Target, the head-to-tail stopper from Acrocarpospora macrocephala (possibly a single domain of it): MAGLPEIWLVHEVQVEPFAGAGAYGDTFGPAVTRAGFMEEKRRKIRDKNGAEVVSNSTFYTQLDHVADFPVGSRVAYAGRVSKVLTADRHDGAGLPLPSHLEVYLQ

Starting binder, a 118-residue nanobody, numbered sequentially rather than by an antibody scheme: QVKLEESGGGLVQAGGSLRLSCAASGRTFSDYIMGWFRQTPGKERELVAAINLNGGSTHYADSVKGRFTISRDNAKSTVYLQMNSLKPEDTAVYYCAALSFSTFEQYWGPGTQVTVSS

Folding the sequences together gives this model.
């Protein structure tokens, strides 16, 4: 399935994937760098529990990176660290639409 | 469907300035991320600058930072590239491009030549 056009994916983030809650607070996997496009637009979205929350930005990236962005992951971009509110998979499903990931950030 | 048409290219001496314009017609312009790309013979097309839907954020290639400015006027369905302190290595065909994150369709203009003489 074709992904997002790579020449538009000009932003890089560092992401530390959420790995669970531990005795000393949350744990995270090793930071990885992922290319995408950061859209700075406030949106009302629903979190994993169905509650309305506000996302301040959306990171568009390739669907293959979904494992790096579980809810609670830390995303560093432009000197800020934001938490992943949700990451929505978009499978093109045989349509002329690219498969991709939409990562909604706090 | 979106049609894009660039204007403002030409010949300029090093150190000079040009302003490129890209007029869009068709679907709602404000739904598109807009970009300027350039290509020299024998090389792949590269992103020069991109601007988000309502002008909220911009991106520039390292080679043009501080010299080029992208802007958009959604009411006129036009995107601009102000090119200052031009260098001979800026010589290329410059293409306007649009990307929708709703449909992920790309649209390209036919390009405009910019030639910077030393």
């Amino acid at each position: 399935m074709a992904g997002l056009p790579e020449i538009w994916l000009v932003h890089e983030v560092q992401v530390e994937p959420f790995a669970g809650a531990g005795a000393y607070g949350d744990t995270f996997g090793p930071a990885v760098t992922r290319a995408g496009f950061m859209e700075e637009k406030r949106r009302k979205i629903r979190d994993k529990n169905g509650a309305e929350v506000v996302s301040n930005s959306t990171f568009y990236t390739q669907l293959d990176h979904v494992a790096d962005f579980p809810v609670g992951s830390r995303v560093a971009y432009a000197g800020r660290v934001s938490k992943v509110l949700t990451a929505d998979r978009h499978d093109g499903a045989g349509l002329p639409l690219p498969s991709h990931l939409e990562v909604y950030l706090q | 469907q979106v049609k894009l048409e660039e204007s403002g290219g030409g010949l300029v001496q090093a150190g000079g300035s040009l302003r490129l314009s890209c007029a869009a017609s068709g679907r709602t312009f404000s739904d598109y991320i807009m970009g300027w790309f350039r290509q020299t013979p024998g090389k792949e097309r590269e992103l020069v600058a991109a601007i988000n839907l309502n002008g909220g954020s911009t991106h520039y290639a390292d080679s043009v930072k501080g010299r080029f400015t992208i802007s958009r006027d959604n009411a006129k369905s036009t995107v601009y590239l102000q090119m200052n302190s031009l260098k001979p290595e800026d010589t290329a065909v410059y293409y306007c491009a649009a990307l929708s994150f709703s449909t992920f369709e790309q649209y390209w203009g036919p390009g405009t030549q910019v030639t910077v003489s030393s």

The starting site centres on the target's helical Ile7 and Trp8 and its strand residues Val10, His11, Phe37 and Tyr60. The nanobody meets this largely hydrophobic surface with all three CDRs and with framework residues Phe37, Leu47 and Trp108. All structures and outcomes described here are computed, not measured. Each variant substitutes residues in the nanobody and is compared with the working design, the best one up to that point.

The predicted verdict on Phe101 to Met, in CDR3, is improved binding. The phenylalanine packs against target Phe37 and Tyr60, while methionine keeps only Tyr60. A flexible chain may fit beside these rings more easily, but the contacts alone do not explain the gain. Met101 enters the working design.

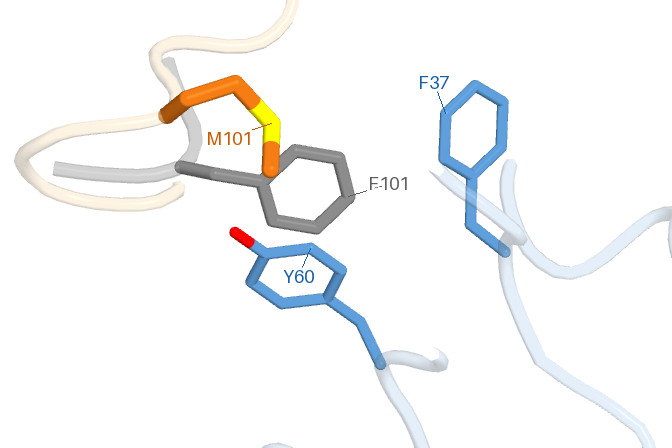
Phe101 to Met beside target Phe37 and Tyr60, with the old side chain gray, the new one orange and target residues blue. Only one of the repeated predictions is pictured each time, with dashes for its possible hydrogen bonds; some don't hold up in repeat predictions, and the text doesn't count them.

With Gly35 to Phe in CDR1 and Ala98 to Gly in CDR3, predicted binding moves sharply downward. Both original residues only graze target Trp8, and the variant cannot be placed reliably on the target. Crowding at 35 or a loosened CDR3 could be responsible.

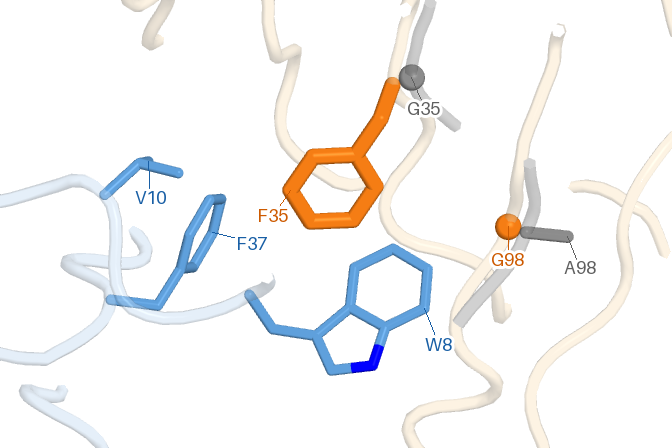
Gly35 to Phe and Ala98 to Gly, with target Trp8, Val10 and Phe37.

Leu53 to Ile, in CDR2, is predicted to be affinity-neutral. Either isomer just brushes target Glu39, so moving the branch point probably matters little here. Leu53 stays.

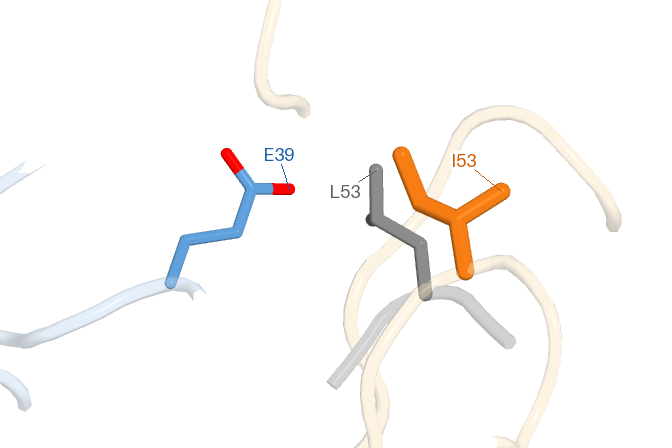
Leu53 to Ile near target Glu39.

In this model, Ala50 to Phe in CDR2 leaves the binder about as good at binding as before. Alanine makes no steady contact, whereas the ring reaches target Val10, His11 and Phe37. Binder Met101 also gains target Phe37, but binder His59 loses target His11. The added packing brings no net benefit and is not adopted.

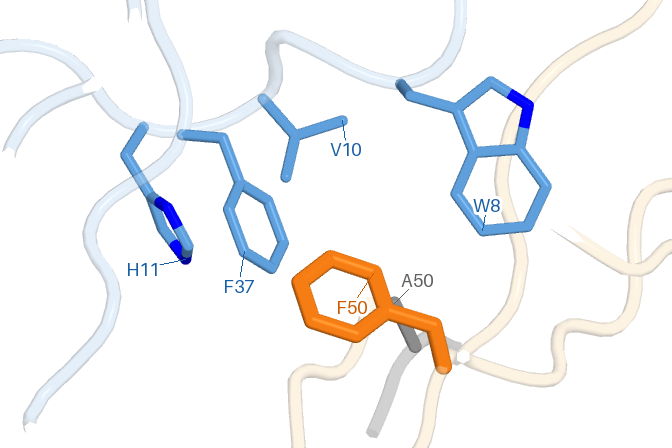
Ala50 to Phe among target Trp8, Val10, His11 and Phe37.

The variant with Gly35 to Ser and, in CDR2, Ser57 to Gly is predicted to underperform the working design. The original residues lie at the fringes of target Trp8 and Glu40, respectively, and afterwards no dependable binding mode emerges. Position 35 may lack room even for serine, though a more flexible CDR2 is also a possible cause.

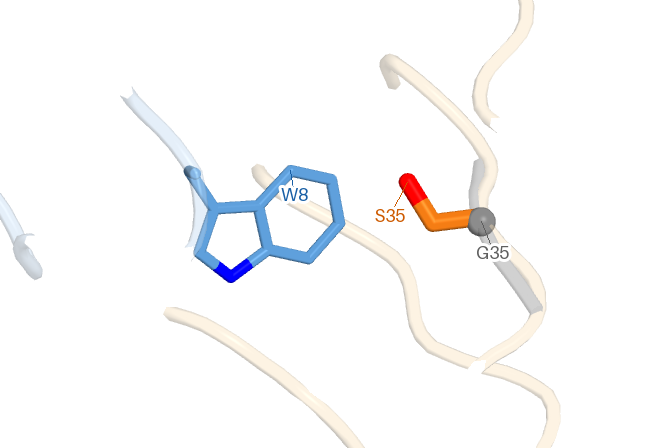
Gly35 to Ser near target Trp8.

For Ala98 to Val with Thr103 to Ile, both in CDR3, the computed verdict is greatly reduced binding. Ala98 makes glancing contact with target Trp8, and Thr103 rests on target Leu97. Isoleucine might seem a good partner for leucine, but the variant's placement is too uncertain to assess either new side chain.

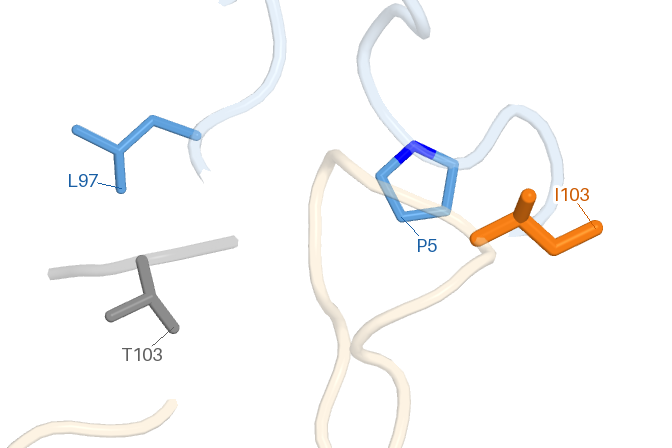
Thr103 to Ile near target Pro5 and Leu97, with the variant overlaid on the earlier design's pose.

Ala97 to Ser with Leu99 to Ile, again in CDR3, sends predicted binding downward. Position 99 holds target Pro5 and Trp8 with either isomer, but position 97 slips from packing against Trp8 to skimming it. A hydroxyl may suit the indole surface less well than alanine's methyl, although the substitutions are not separated.

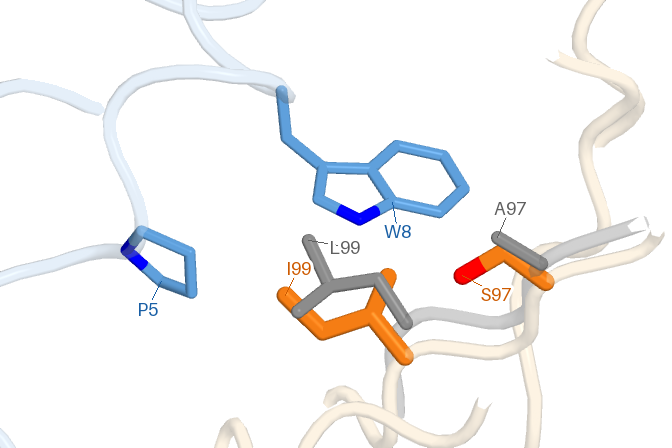
Leu99 to Ile and Ala97 to Ser beside target Pro5 and Trp8.

His59 to Ile in CDR2, paired with Ala98 to Met, is predicted to be strongly affinity-reducing. His59 lies against target Val10 and His11, and Ala98 at the edge of target Trp8; the variant has no convincing pose. Smaller, branched and longer replacements at 98 all accompany large losses, suggesting that alanine supports the CDR3 base, though each comes with a second substitution.

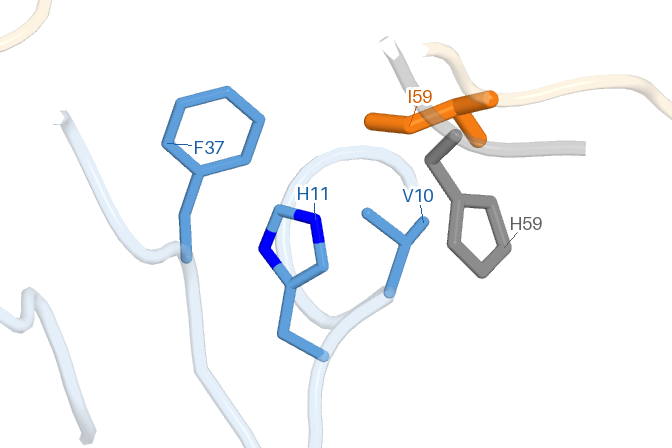
His59 to Ile beside target Val10, His11 and Phe37.

In the model, Glu105 to Ser in CDR3 appears to leave the binder worse at binding. Neither residue holds a steady contact with the target, so any effect of removing the charge is probably indirect. Glu105 stays.

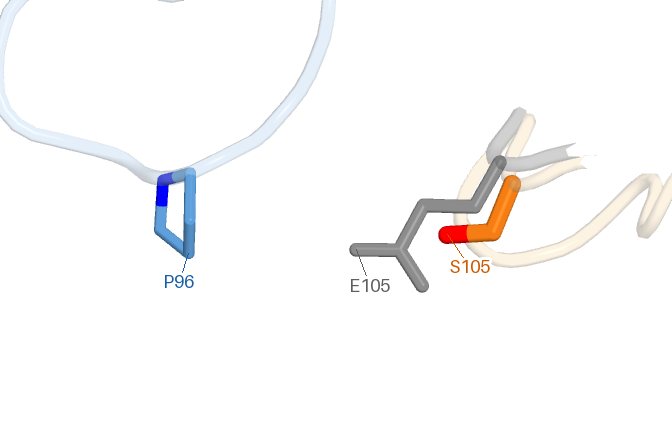
Glu105 to Ser near target Pro96.

Ala50 to Phe together with Ser57 to Ile far outperforms the working design in the prediction. Phe50 covers target Trp8, Val10, His11 and Phe37. Where serine only grazes target Glu40, Ile57 packs along target Met38, Glu39 and Glu40, plausibly using the nonpolar stems of those side chains. Binder Asn52 and Leu53 now also pack against target Glu39, with Asn52 adding a hydrogen bond. Since Phe50 alone is neutral, the gain depends on Ile57, either by itself or in cooperation with the ring. Both are carried forward.

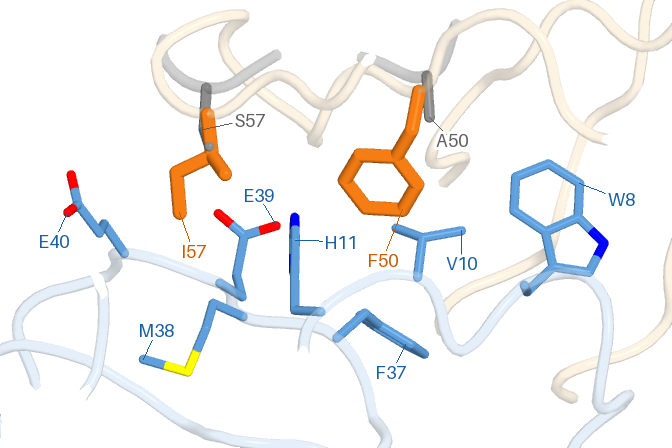
Ser57 to Ile and Ala50 to Phe, with target Trp8, Val10, His11 and Phe37 through Glu40.

On this new background, the predicted verdict on Glu105 to Ser is much reduced binding. The position still has no lasting target contact, yet binder Asn52 and Leu53 lose their packing on target Glu39, and binder Ile57 loses target Met38. The substitution may alter how the whole nanobody sits.

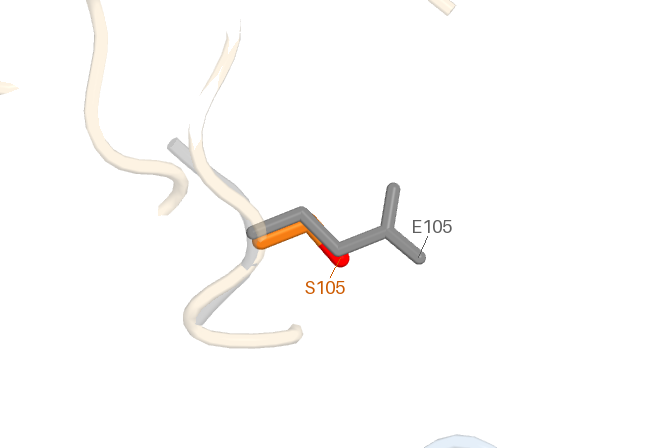
Glu105 to Ser, with no target residue close enough to be drawn.

For Leu53 to Ile with Glu105 to Ser, the computed direction is steeply downward. Leu53 packs against target Glu39 and hydrogen-bonds to it through the backbone; Ile53 does neither, and binder Asn52 also lets go of Glu39. Ser105 remains out of contact. Because it causes a large loss alone, the isoleucine cannot be singled out.

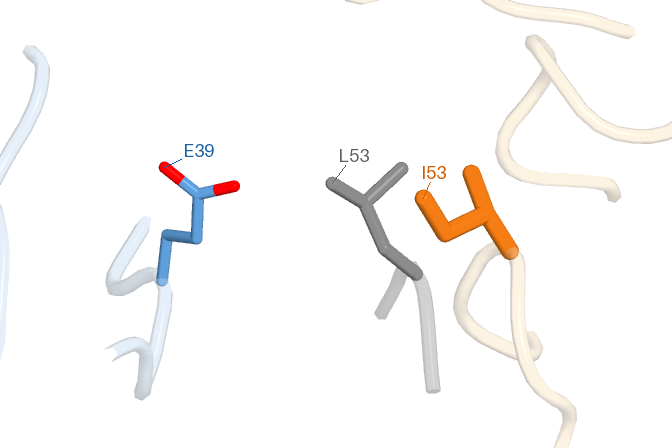
Leu53 to Ile near target Glu39.

Asn52 to Pro in CDR2 with Phe104 to Leu in CDR3 is modelled as strongly affinity-reducing. Proline, which cannot donate a hydrogen bond, loses asparagine's hold on target Glu39. Leu104 keeps target Leu4, Pro98 and His100 but no longer reaches Tyr60. Binder Phe50 and Leu53 also shed packing, and a new hydrogen bond from binder His59 to target His11 does not compensate.

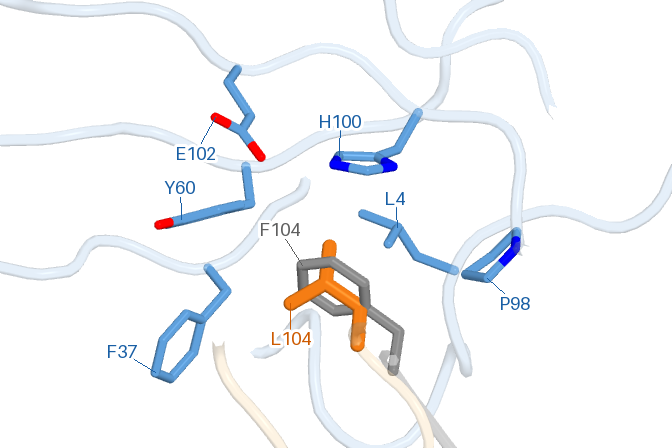
Phe104 to Leu among target Leu4, Phe37, Tyr60, Pro98, His100 and Glu102.

In this model, Phe50 to Leu makes the nanobody a poorer binder. Leucine retains target Trp8 and Val10 but misses His11 and Phe37. Binder Asn52 and Ile57 lose packing on target Glu39, and binder His59 on target His11. With Ile57 present, the ring's greater reach seems to help seat CDR2, so Phe50 stays.

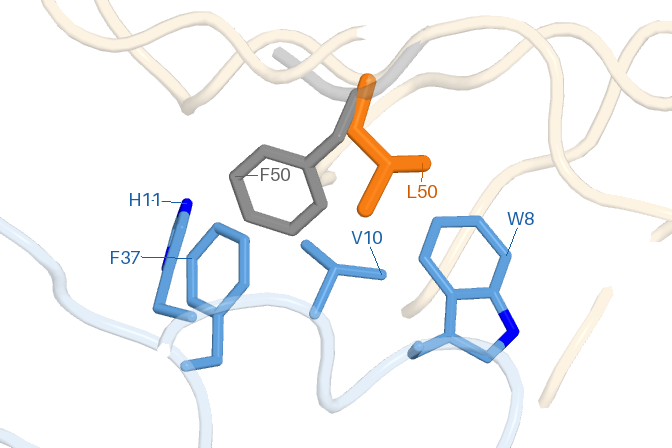
Phe50 to Leu among target Trp8, Val10, His11 and Phe37.

Gly35 to Arg with Leu53 to Tyr falls far behind the working design in predicted binding. Gly35 sits just within reach of target Trp8 and Leu53 engages target Glu39, but the variant finds no reliable arrangement. Every variant that gives position 35 a side chain loses ground, consistent with limited space, though none isolates it.

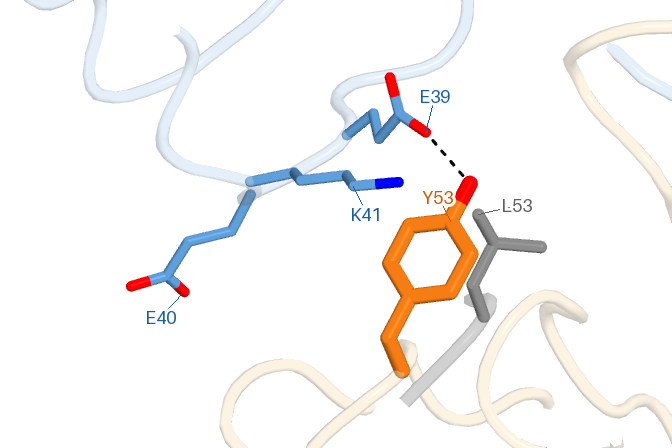
Leu53 to Tyr near target Glu39, Glu40 and Lys41.

The computed verdict on Met34 to Ile in CDR1 with Ala97 to Tyr is greatly reduced binding. Met34 is marginal to target Trp8, while Ala97 packs directly against it. The new complex is not confidently placed. Tyrosine may fill the space the tryptophan needs, or Ile34 may disturb the nanobody's core.

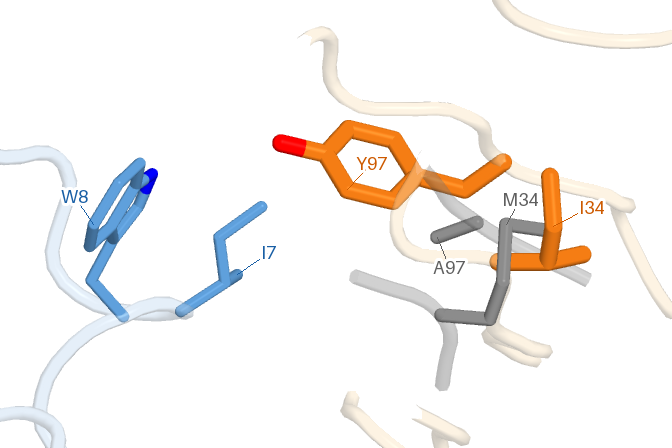
Ala97 to Tyr and Met34 to Ile, with target Ile7 and Trp8.

With Ile33 to Leu in CDR1 and Thr103 to Ser, predicted binding drops steeply. Leu33 preserves the contacts with target Trp8 and Phe37. Ser103, lacking threonine's methyl, trades packing on target Leu97 for light contact with Leu97 and Pro98, and binder Asn52 loses its hydrogen bond to target Glu39. Either substitution could contribute.

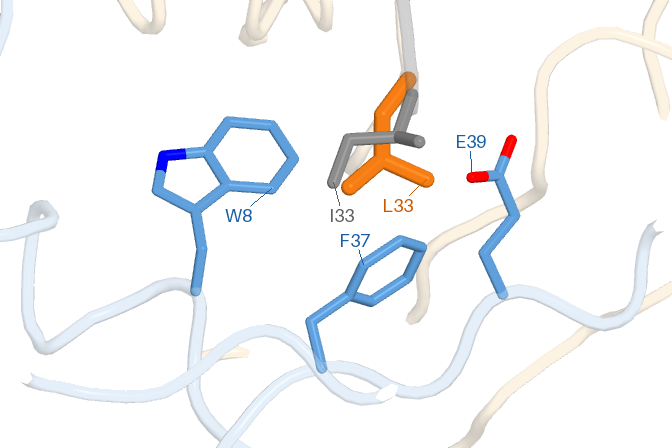
Ile33 to Leu beside target Trp8, Phe37 and Glu39.

Ile33 to Gly with Glu105 to Ser is predicted to be affinity-enhancing. Position 33 gives up its packing on target Trp8 and Phe37, previously uninvolved position 105 now grazes Trp8, and the nanobody shifts. Binder Phe37 and Phe50 leave target Trp8, while binder Asn52 exchanges its hydrogen bond to target Glu39 for bonds to target His11 and Glu40. Ser105 alone is unfavorable, so the gain requires Gly33, perhaps because removing a side chain permits a different fit. Whether it also requires Ser105 is untested. Both join the working design.

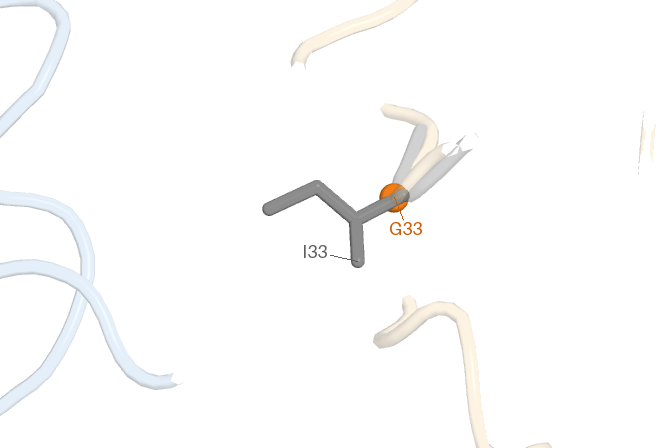
Ile33 to Gly, with the old binder overlaid on the new pose and no target residue close enough to be drawn.

In the model, Leu99 to Gln with Ser102 to Asn, both in CDR3, leaves the binder far worse at binding. Leu99 packs against target Trp8 and Phe37, and Ser102 hydrogen-bonds to target Glu39 and Lys41. The variant yields no trustworthy pose. Glutamine may be too polar for the aromatic patch, and asparagine too large to reproduce serine's bonds.

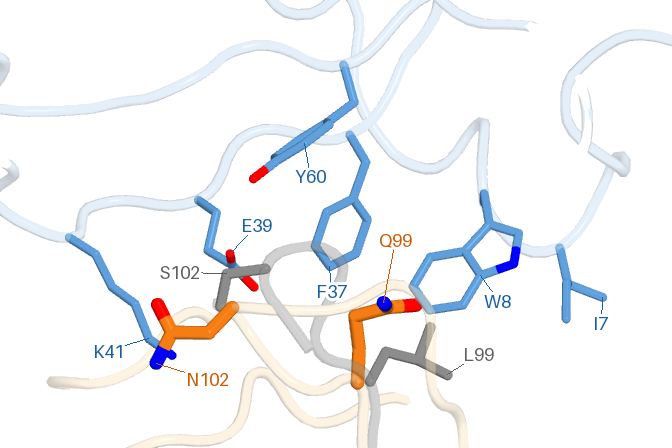
Ser102 to Asn and Leu99 to Gln near target Ile7, Trp8, Phe37, Glu39, Lys41 and Tyr60, with the variant overlaid on the earlier design's pose.

The best design overall carries Gly33, Phe50, Ile57, Met101 and Ser105. It has a confidently modelled interface and is predicted to bind far better than the starting nanobody.

Final sequence: QVKLEESGGGLVQAGGSLRLSCAASGRTFSDYGMGWFRQTPGKERELVAFINLNGGITHYADSVKGRFTISRDNAKSTVYLQMNSLKPEDTAVYYCAALSMSTFSQYWGPGTQVTVSS

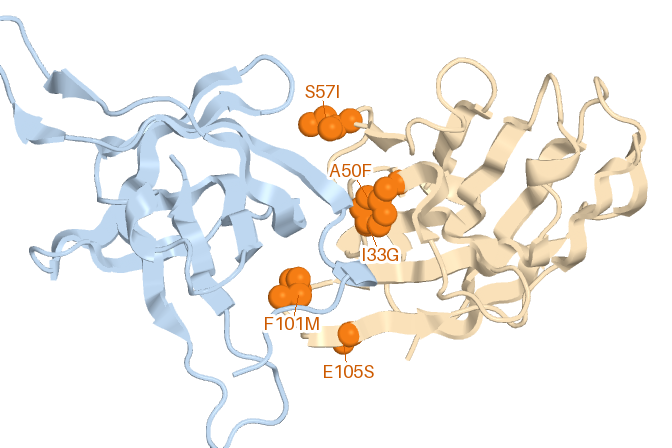
The final complex, with the target pale blue, the binder pale orange and side chains that differ from the start shown as orange spheres.

For this target, the predictions favor hydrophobic cover over the helix and adjoining strands. In the final pose, binder Leu99 and the flexible Met101 share target Trp8 and Phe37, with Met101 also reaching target Leu4 and Tyr60. The nanobody's framework Phe37 and Trp108 cover target Ile7, and its Leu47 meets target Val10. An aromatic at binder position 50 spans target Val10, His11 and Phe37, and is favored alongside aliphatic Ile57, which ends up against target Tyr77 and Ala78.

At the polar edge, the favored designs keep compact hydrogen-bonding residues: binder Asn52 for target His11, Glu40 and Tyr77, and binder Ser102 for target Glu39 and Lys41. The predictions also favor leaving binder Gly35, Ala97 and Ala98 as they are and avoiding polar replacements at 97 and 99, although this evidence comes from paired substitutions. Ser105 is favored only together with Gly33, and otherwise glutamate is preferred at that position.